# Substitutions in a nanobody directed at a MarR family regulator

The nanobody covered a largely helical surface of a MarR family transcriptional regulator from Actinomycetota. The site comprised a hydrophobic helix face edged by acidic residues, a neighboring arginine-bearing loop, and a polar stretch near the C terminus. All structures and outcomes below reflect a computational prediction of the interface, and none was measured.

Target sequence: MRNEPEPNWLDDEEMDAWIQVAILLSRLPHALDAQLLRDAQLTHFEYEVLASLSEAPDRTLRMSTLAELANGSLSRLSHVVTRLEKREWVQRRPCPEDGRYTNASLTGAGWDKVVETAPGYAANVRELVVDRLSRAQLRQLAAIGRRINGIPPGSRQPTAYRSSTTPDSKARD

Starting nanobody: DVQLQASGGGSVQAGGSLRLSCVASQNLSSNVGRGWYRQVPGSQRERVALIFRRNSDYAGSVEGRFTISRDNAKNSIYLQMNNLKPEDSAVYYCRAILNKDYWGQGTQVTVSS

This is the structural model for those sequences.
Amino acid sequence: MRNEPEPNWLDDEEMDAWIQVAILLSRLPHALDAQLLRDAQLTHFEYEVLASLSEAPDRTLRMSTLAELANGSLSRLSHVVTRLEKREWVQRRPCPEDGRYTNASLTGAGWDKVVETAPGYAANVRELVVDRLSRAQLRQLAAIGRRINGIPPGSRQPTAYRSSTTPDSKARD
Amino acid sequence: DVQLQASGGGSVQAGGSLRLSCVASQNLSSNVGRGWYRQVPGSQRERVALIFRRNSDYAGSVEGRFTISRDNAKNSIYLQMNNLKPEDSAVYYCRAILNKDYWGQGTQVTVSS
């Protein structure tokens, strides 16, 4: 065993940082689901699907695009969309431009559900994360997230979270 | 608490137009869903139009004839109602959707044939 290399182990500071990320990955999804299930009878992933559609042109997205925006697999998305269709919030149909692809569209009832759910979700995100941090910490968190995700400084990334938690800059005129 | 004041109702012949207004007691951001609902006696309120951020949606029965708009400087939303039909007759209520619902007092629209 004389020449077997040791792995490059995390030091104490690196381990502490990783542990805090791991705790967030475990606790935040549960807390987000809990509020949405209690107040809106939705999981967080279901809400992300509806919110993504609400921001899309004609409230319609290709299923593959929707899976990317909601950070889920196409298989997971298909199961969720089936449930949302049964509740008459979403409908699927073949893409008119290329019938090999399937589009998901938000119904009027689904639109109403997003609009009614958005305030409580934003309040929960504030309670869980945003209001616990200083302005400097919020800026650092965004910068850290972009670096880990490989996003260049100053760029904007598409995400379902933008439609449900951020102000619409056009509406501020 | 938010107070909403609806106005602009009245009587009009079929094919006519009306513009409803709803003034809020305070500035509401575009992240607050706002809209118009209508009710005929003995029925539940039905959604007519709802605006949220940069998008709107309409009941199928009014699409193409009614337009919801927002004027943040006046704390107001509007409903422009064109080509009115007798079945559009109802009390129209405005709504603001925060963590709880706020409703205006209603304004009567009557469309005669």
């Amino acid at each position: 065993m004389r020449n077997e290399p040791e792995p490059n182990w995390l030091d104490d500071e690196e381990m502490d940082a990783w542990i805090q990320v791991a705790i967030l990955l475990s606790r935040l999804p549960h807390a987000l689901d809990a509020q949405l299930l209690r107040d809106a009878q939705l999981t967080h992933f279901e809400y992300e699907v509806l919110a993504s559609l609400s921001e899309a042109p004609d409230r319609t997205l290709r299923m593959s695009t929707l899976a990317e925006l909601a950070n889920g697999s196409l298989s997971r998305l298909s199961h969720v969309v089936t449930r949302l269709e049964k509740r008459e919030w979403v409908q699927r149909r073949p893409c008119p431009e290329d019938g090999r692809y399937t589009n998901a569209s938000l119904t009027g009832a689904g639109w109403d559900k997003v609009v009614e759910t958005a305030p409580g979700y934003a309040a929960n995100v504030r309670e869980l994360v945003v209001d616990r941090l200083s302005r400097a910490q919020l800026r650092q968190l965004a910068a850290i997230g972009r670096r880990i995700n490989g996003i260049p400084p100053g760029s904007r990334q598409p995400t379902a979270y933008r439609s449900s938690t951020t102000p619409d800059s056009k509406a501020r005129d | 608490d938010v107070q909403l004041q609806a106005s602009g109702g009245g009587s009009v012949q079929a094919g006519g137009s009306l513009r409803l207004s709803c003034v809020a007691s305070q500035n509401l951001s575009s992240n607050v869903g706002r809209g118009w609902y209508r009710q005929v006696p003995g029925s539940q309120r039905e959604r007519v139009a709802l605006i949220f951020r940069r998008n709107s949606d309409y009941a199928g029965s009014v699409e193409g004839r009614f337009t919801i708009s927002r004027d943040n400087a006046k704390n107001s939303i509007y409903l422009q109602m064109n080509n009115l039909k007798p079945e559009d007759s109802a009390v129209y209520y405005c709504r603001a959707i925060l963590n709880k619902d706020y409703w205006g007092q209603g304004t009567q629209v009557t469309v005669s044939s």

Residues are numbered sequentially along each chain, not by an antibody scheme. Initially, Leu50 and Phe52 in the binder's CDR2 lay against target Trp111 and Val115. Binder Arg47, Asp57 and Arg95 formed salt bridges with target Asp112, Arg59 and Glu116, respectively, while binder Arg53 and Arg54 paired with target Glu55. Each round was compared with the parent sequence, the best design up to that point.

Round 1. Serine 30 was changed to aspartate in CDR1, and leucine 98 to isoleucine in CDR3. The original residues grazed target Ala171 and Pro119, respectively. Predicted binding was stronger, and the variant became the parent sequence. Binder Asp30 lay near the similarly charged target Asp168, and Ile98 still only brushed target Pro119, so the contacts did not explain the gain.

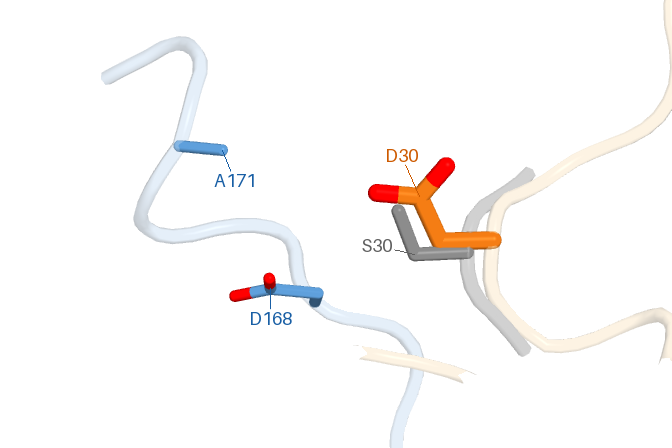
Serine 30 to aspartate near target Asp168 and Ala171, with the old side chain gray, the new one orange and target residues blue. Each close-up shows one of several predicted models, with close polar atoms joined by dashes; the discussion ignores those that don't recur across predictions.

Round 2. Phenylalanine 52 to leucine was combined with arginine 53 to tyrosine in CDR2. The phenylalanine had rested on target Trp111, Val115 and Ala118, while the arginine lay against target Ser163 and Ser164, hydrogen bonding to the latter's backbone. The calculation strongly disfavored the pair, which was dropped. No reliable pose emerged; losing either the ring or the hydrogen bond could have been responsible.

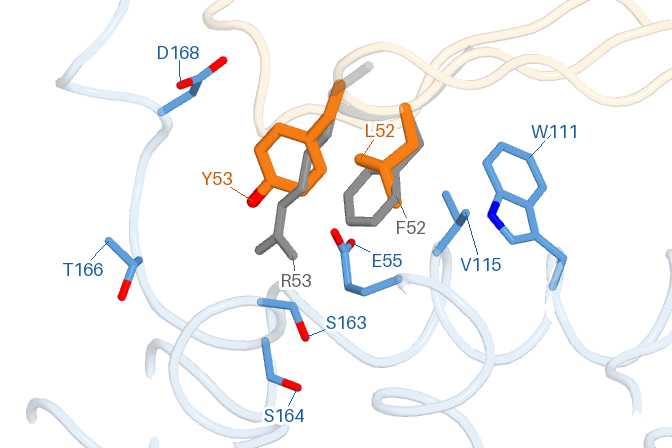
Phenylalanine 52 to leucine and arginine 53 to tyrosine, overlaid on the earlier pose near target Trp111, Val115 and Ser164.

Round 3. Arginine 53, the partner of target Ser163 and Ser164, was changed alone to methionine. This variant was expected to be a weaker binder and was not kept. Methionine touched target Ser163 but lost the contacts with Ser164. Its side chain cannot donate a hydrogen bond, which probably made it a poorer match for this polar stretch.

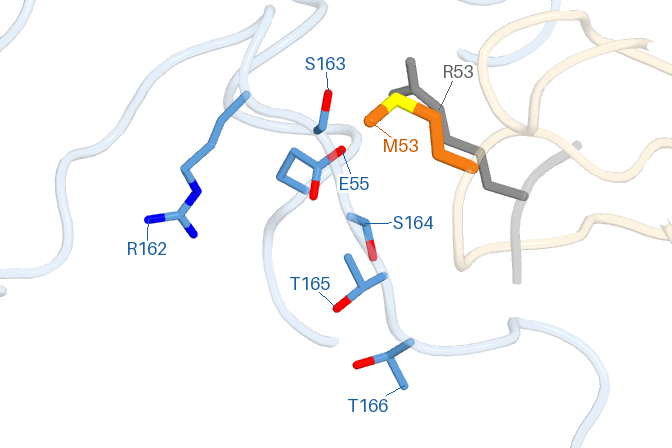
Arginine 53 to methionine beside target Glu55 and Arg162 through Thr166.

Round 4. Phenylalanine 52, seated on target Trp111, Val115 and Ala118, became serine, and isoleucine 98, at the edge of target Pro119, reverted to leucine. Predicted binding was far weaker, and the parent sequence stood. The complex could not be modelled with confidence. A small polar residue would plausibly leave the hydrophobic patch uncovered, although that substitution was not tested alone.

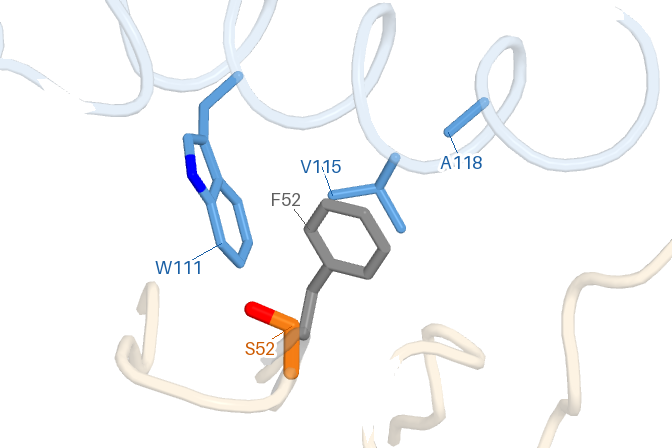
Phenylalanine 52 to serine, overlaid on the earlier pose near target Trp111, Val115 and Ala118.

Round 5. Arginine 53 to asparagine accompanied serine 56 to glycine, both in CDR2. The arginine had contacted target Ser163 and Ser164, and the serine had a backbone hydrogen bond to target Arg59. The variant greatly underperformed in silico and was discarded. Its placement was uncertain. Asparagine may have lacked reach, or glycine may have loosened the loop.

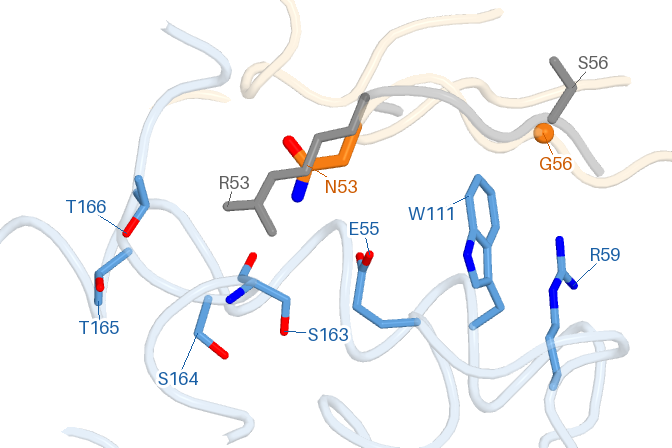
Arginine 53 to asparagine and serine 56 to glycine, overlaid on the earlier pose near target Arg59, Ser163 and Ser164.

Round 6. The sole substitution was phenylalanine 52 to tryptophan, at the position facing target Trp111, Val115 and Ala118. It was expected to enhance affinity and was carried forward. Tryptophan kept those contacts and added target Val114, while binder Leu50 and Ile97 gained packing against target Asp112 and Val115, respectively. The larger ring system probably covered the hydrophobic helix face more completely.

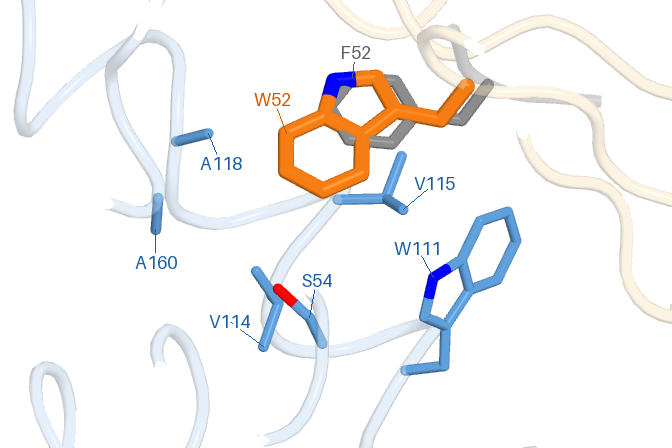
Phenylalanine 52 to tryptophan with target Trp111, Val114, Val115 and Ala118.

Round 7. Asparagine 55, which lay in CDR2 against target Trp111, became serine, and isoleucine 98, skimming target Pro119, returned to leucine. The calculation favored this variant, making it the parent sequence. Binder Ser55 stayed against target Trp111 and added a hydrogen bond to Arg59. Binder Leu98 remained peripheral, and Ile97 lost its packing against target Val115. The new hydrogen bond is a plausible explanation, although the two substitutions were made together.

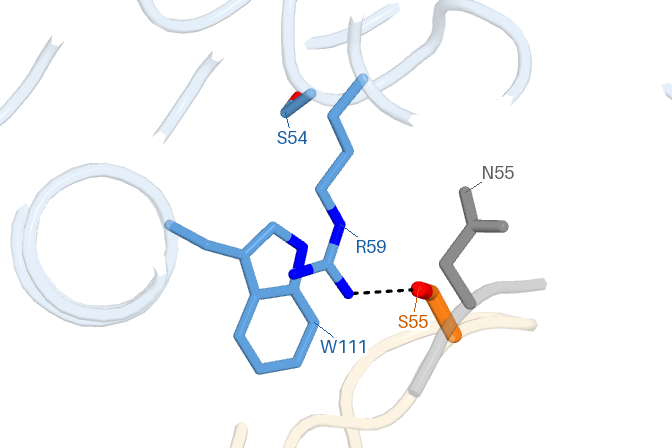
Asparagine 55 to serine with target Ser54, Arg59 and Trp111.

Round 8. Glycine 33 to arginine in CDR1 was paired with serine 55 to glycine. The original glycine had just reached target Val115, and the serine had engaged target Arg59 and Trp111. The pair was expected to reduce affinity sharply and was rejected. No dependable pose was obtained. Arginine may have crowded the helix, while glycine removed a hydrogen-bonding hydroxyl.

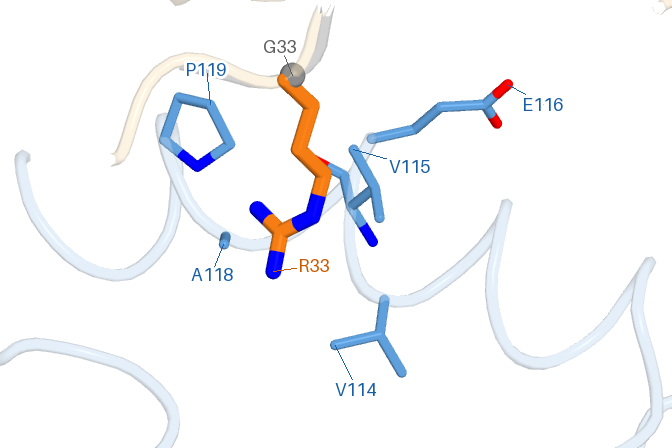
Glycine 33 to arginine, overlaid on the earlier pose near target Val115, Glu116 and Pro119.

Round 9. Tryptophan 52, then resting on target Trp111, Val114 and Val115, became leucine, and leucine 98, grazing target Pro119, became tyrosine. The result was expected to be a much weaker binder, so neither was retained. New contacts could not be assigned reliably. Loss of the broad aromatic surface at binder position 52 would fit rounds 2 and 4, but the tyrosine may also have contributed.

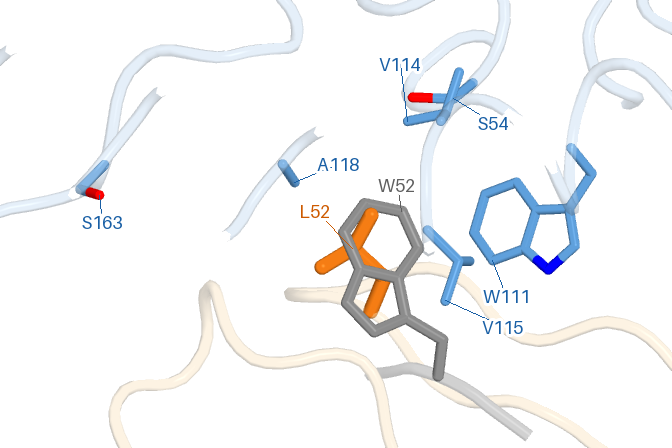
Tryptophan 52 to leucine with target Trp111, Val114, Val115 and Ala118.

Round 10. Tryptophan 52 to phenylalanine and serine 55 to asparagine restored two starting residues. Both outgoing residues had touched target Trp111, with the tryptophan also covering Val114 and Val115 and the serine bonding to Arg59. Predicted binding was much weaker, and the parent sequence was kept. Phenylalanine contacted target Trp111, Val115 and Ala118, and asparagine only Trp111. The missing contacts with target Val114 and Arg59 likely mattered, in agreement with rounds 6 and 7.

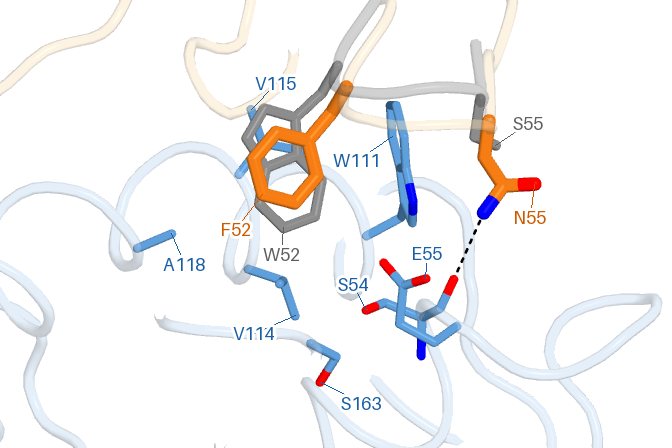
Tryptophan 52 to phenylalanine and serine 55 to asparagine with target Ser54, Trp111, Val114 and Val115.

Round 11. Arginine 54, in marginal contact with target Asp168, became histidine, and serine 56, backbone-bonded to target Arg59, became tryptophan. Predicted binding was essentially unchanged, and the substitutions were not adopted. The pose shifted, with binder His54 meeting target Ser169 and binder Trp56 preserving the bond to Arg59. A backbone interaction can survive a change of side chain, which may explain the tolerance.

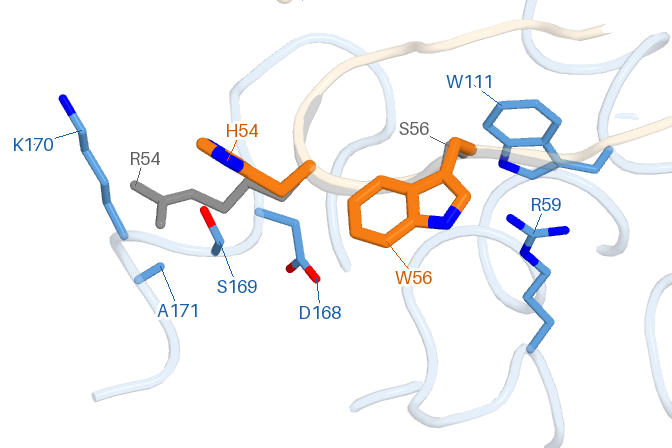
Arginine 54 to histidine and serine 56 to tryptophan with target Arg59, Trp111, Asp168 and Ser169.

Round 12. Serine 55, which bonded to target Arg59 and touched Trp111, was changed to lysine. The variant underperformed in silico and was set aside. Lysine still touched target Trp111 but bonded instead to the backbones of target Ser54 and Ala56. These bonds apparently did not compensate for losing the link to target Arg59 and bringing a positive charge near it.

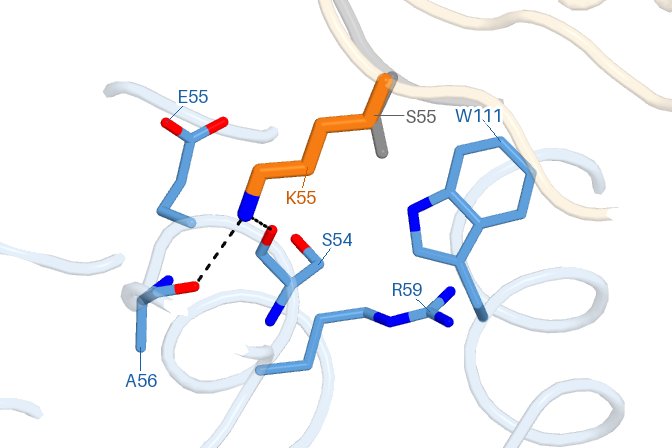
Serine 55 to lysine with target Ser54, Ala56, Arg59 and Trp111.

Round 13. Asparagine 31 in CDR1, lightly touching target Thr166 and Pro167, was changed to isoleucine. The substitution was heavily disfavored by the calculation and was dropped. No trustworthy pose was found, and the asparagine's sparse contacts did not explain so large an effect.

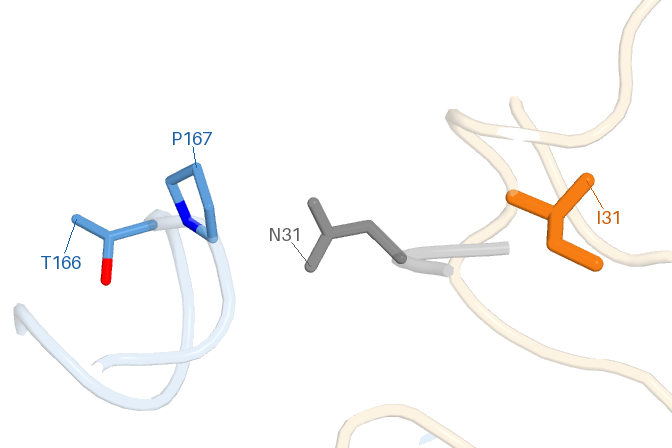
Asparagine 31 to isoleucine, overlaid on the earlier pose near target Thr166 and Pro167.

Round 14. Leucine 50 to isoleucine was combined with serine 56 to glycine. The leucine had spanned target Trp111, Asp112 and Val115, and the serine had its backbone bond to target Arg59. Together they were expected to reduce affinity greatly, and neither was kept. Isoleucine reached only target Trp111, whereas glycine preserved the bond. Binder Ser55 lost its packing against target Trp111, binder Arg53 gained packing against target Ser164, and binder Arg54 approached the like-charged target Arg172. Branching nearer the backbone may have spoiled the fit at position 50, with loop flexibility another possible cause.

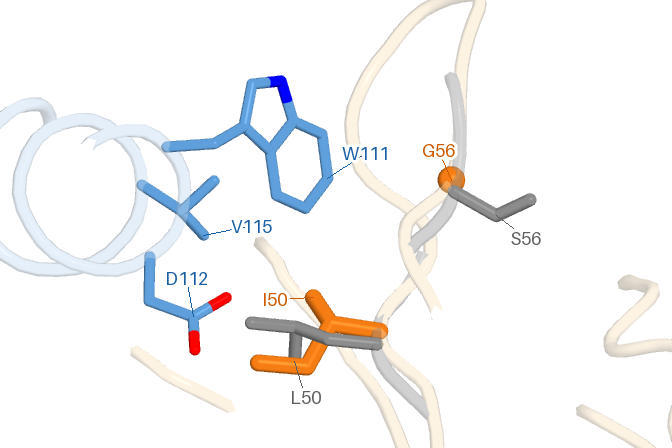
Leucine 50 to isoleucine and serine 56 to glycine with target Trp111, Asp112 and Val115.

Round 15. Glycine 33, just touching target Val115, became leucine, and leucine 50, lying across target Trp111, Asp112 and Val115, became proline. The variant underperformed in silico by a wide margin and was discarded. Its binding mode was unresolved. Proline may have distorted the strand leading into CDR2, or the added leucine may have lacked room.

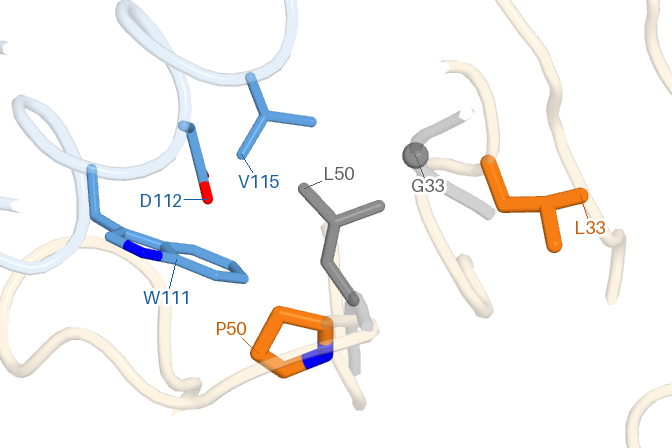
Glycine 33 to leucine and leucine 50 to proline, overlaid on the earlier pose near target Trp111, Asp112 and Val115.

Round 16. Asparagine 31, at the fringe of target Thr166 and Pro167, was changed to phenylalanine. Predicted binding was far weaker, leaving the parent sequence in place. The nanobody could not be positioned reliably. Taken with round 13, this suggested that bulky hydrophobic residues here disturb CDR1 or suit its polar surroundings poorly.

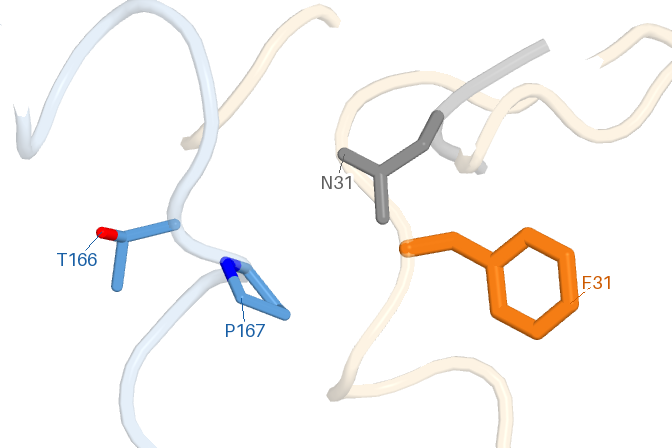
Asparagine 31 to phenylalanine, overlaid on the earlier pose near target Thr166 and Pro167.

Round 17. Arginine 95 to isoleucine and leucine 98 to serine were introduced in CDR3. The arginine had formed a salt bridge with target Glu116, and the leucine had brushed target Pro119. The calculation strongly disfavored the variant, which was not retained. No clear pose resulted. Removal of the charge pair is a likely cause, although it was not isolated.

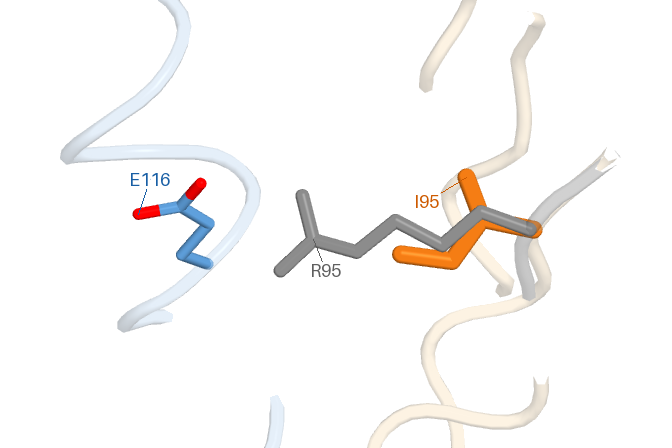
Arginine 95 to isoleucine, overlaid on the earlier pose near target Glu116.

The best design came from round 7 and carried serine 30 to aspartate, phenylalanine 52 to tryptophan and asparagine 55 to serine. Its interface was modelled with confidence, and it was expected to be a far stronger binder than the starting nanobody.

Final nanobody: DVQLQASGGGSVQAGGSLRLSCVASQNLSDNVGRGWYRQVPGSQRERVALIWRRSSDYAGSVEGRFTISRDNAKNSIYLQMNNLKPEDSAVYYCRAILNKDYWGQGTQVTVSS

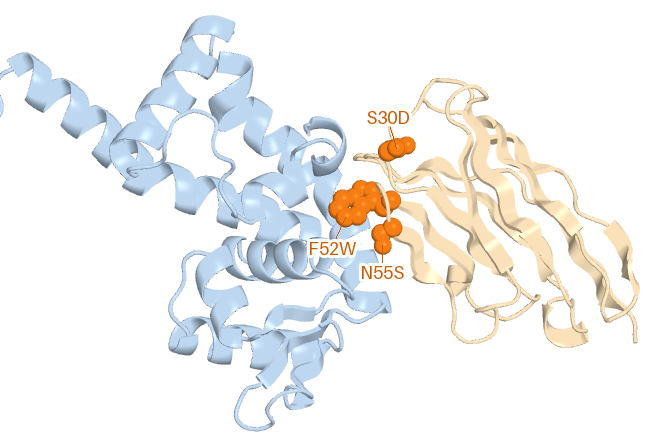
The final complex, with the target pale blue, the binder pale orange and side chains differing from the start as orange spheres.

Against this target, the predictions favored a large aromatic residue at binder position 52, preferably tryptophan, covering target Trp111, Val114 and Val115 with binder Leu50 alongside. Around this core they favored a small hydrogen-bonding serine at position 55 for target Arg59, and arginine at position 53 for the target's C-terminal backbone (Ser163 and Thr166 in the final model). The salt bridges from binder Arg47, Asp57 and Arg95 persisted, although none was tested alone, and the separate value of binder Asp30 remained unknown. The calculation disfavored methionine at binder position 53, lysine at 55 and bulky hydrophobic residues at 31. Paired substitutions also argued, less directly, against nonaromatic residues at 52, isoleucine or proline at 50, large side chains at 33, glycine at 55 or 56, and loss of the positive charge at 95.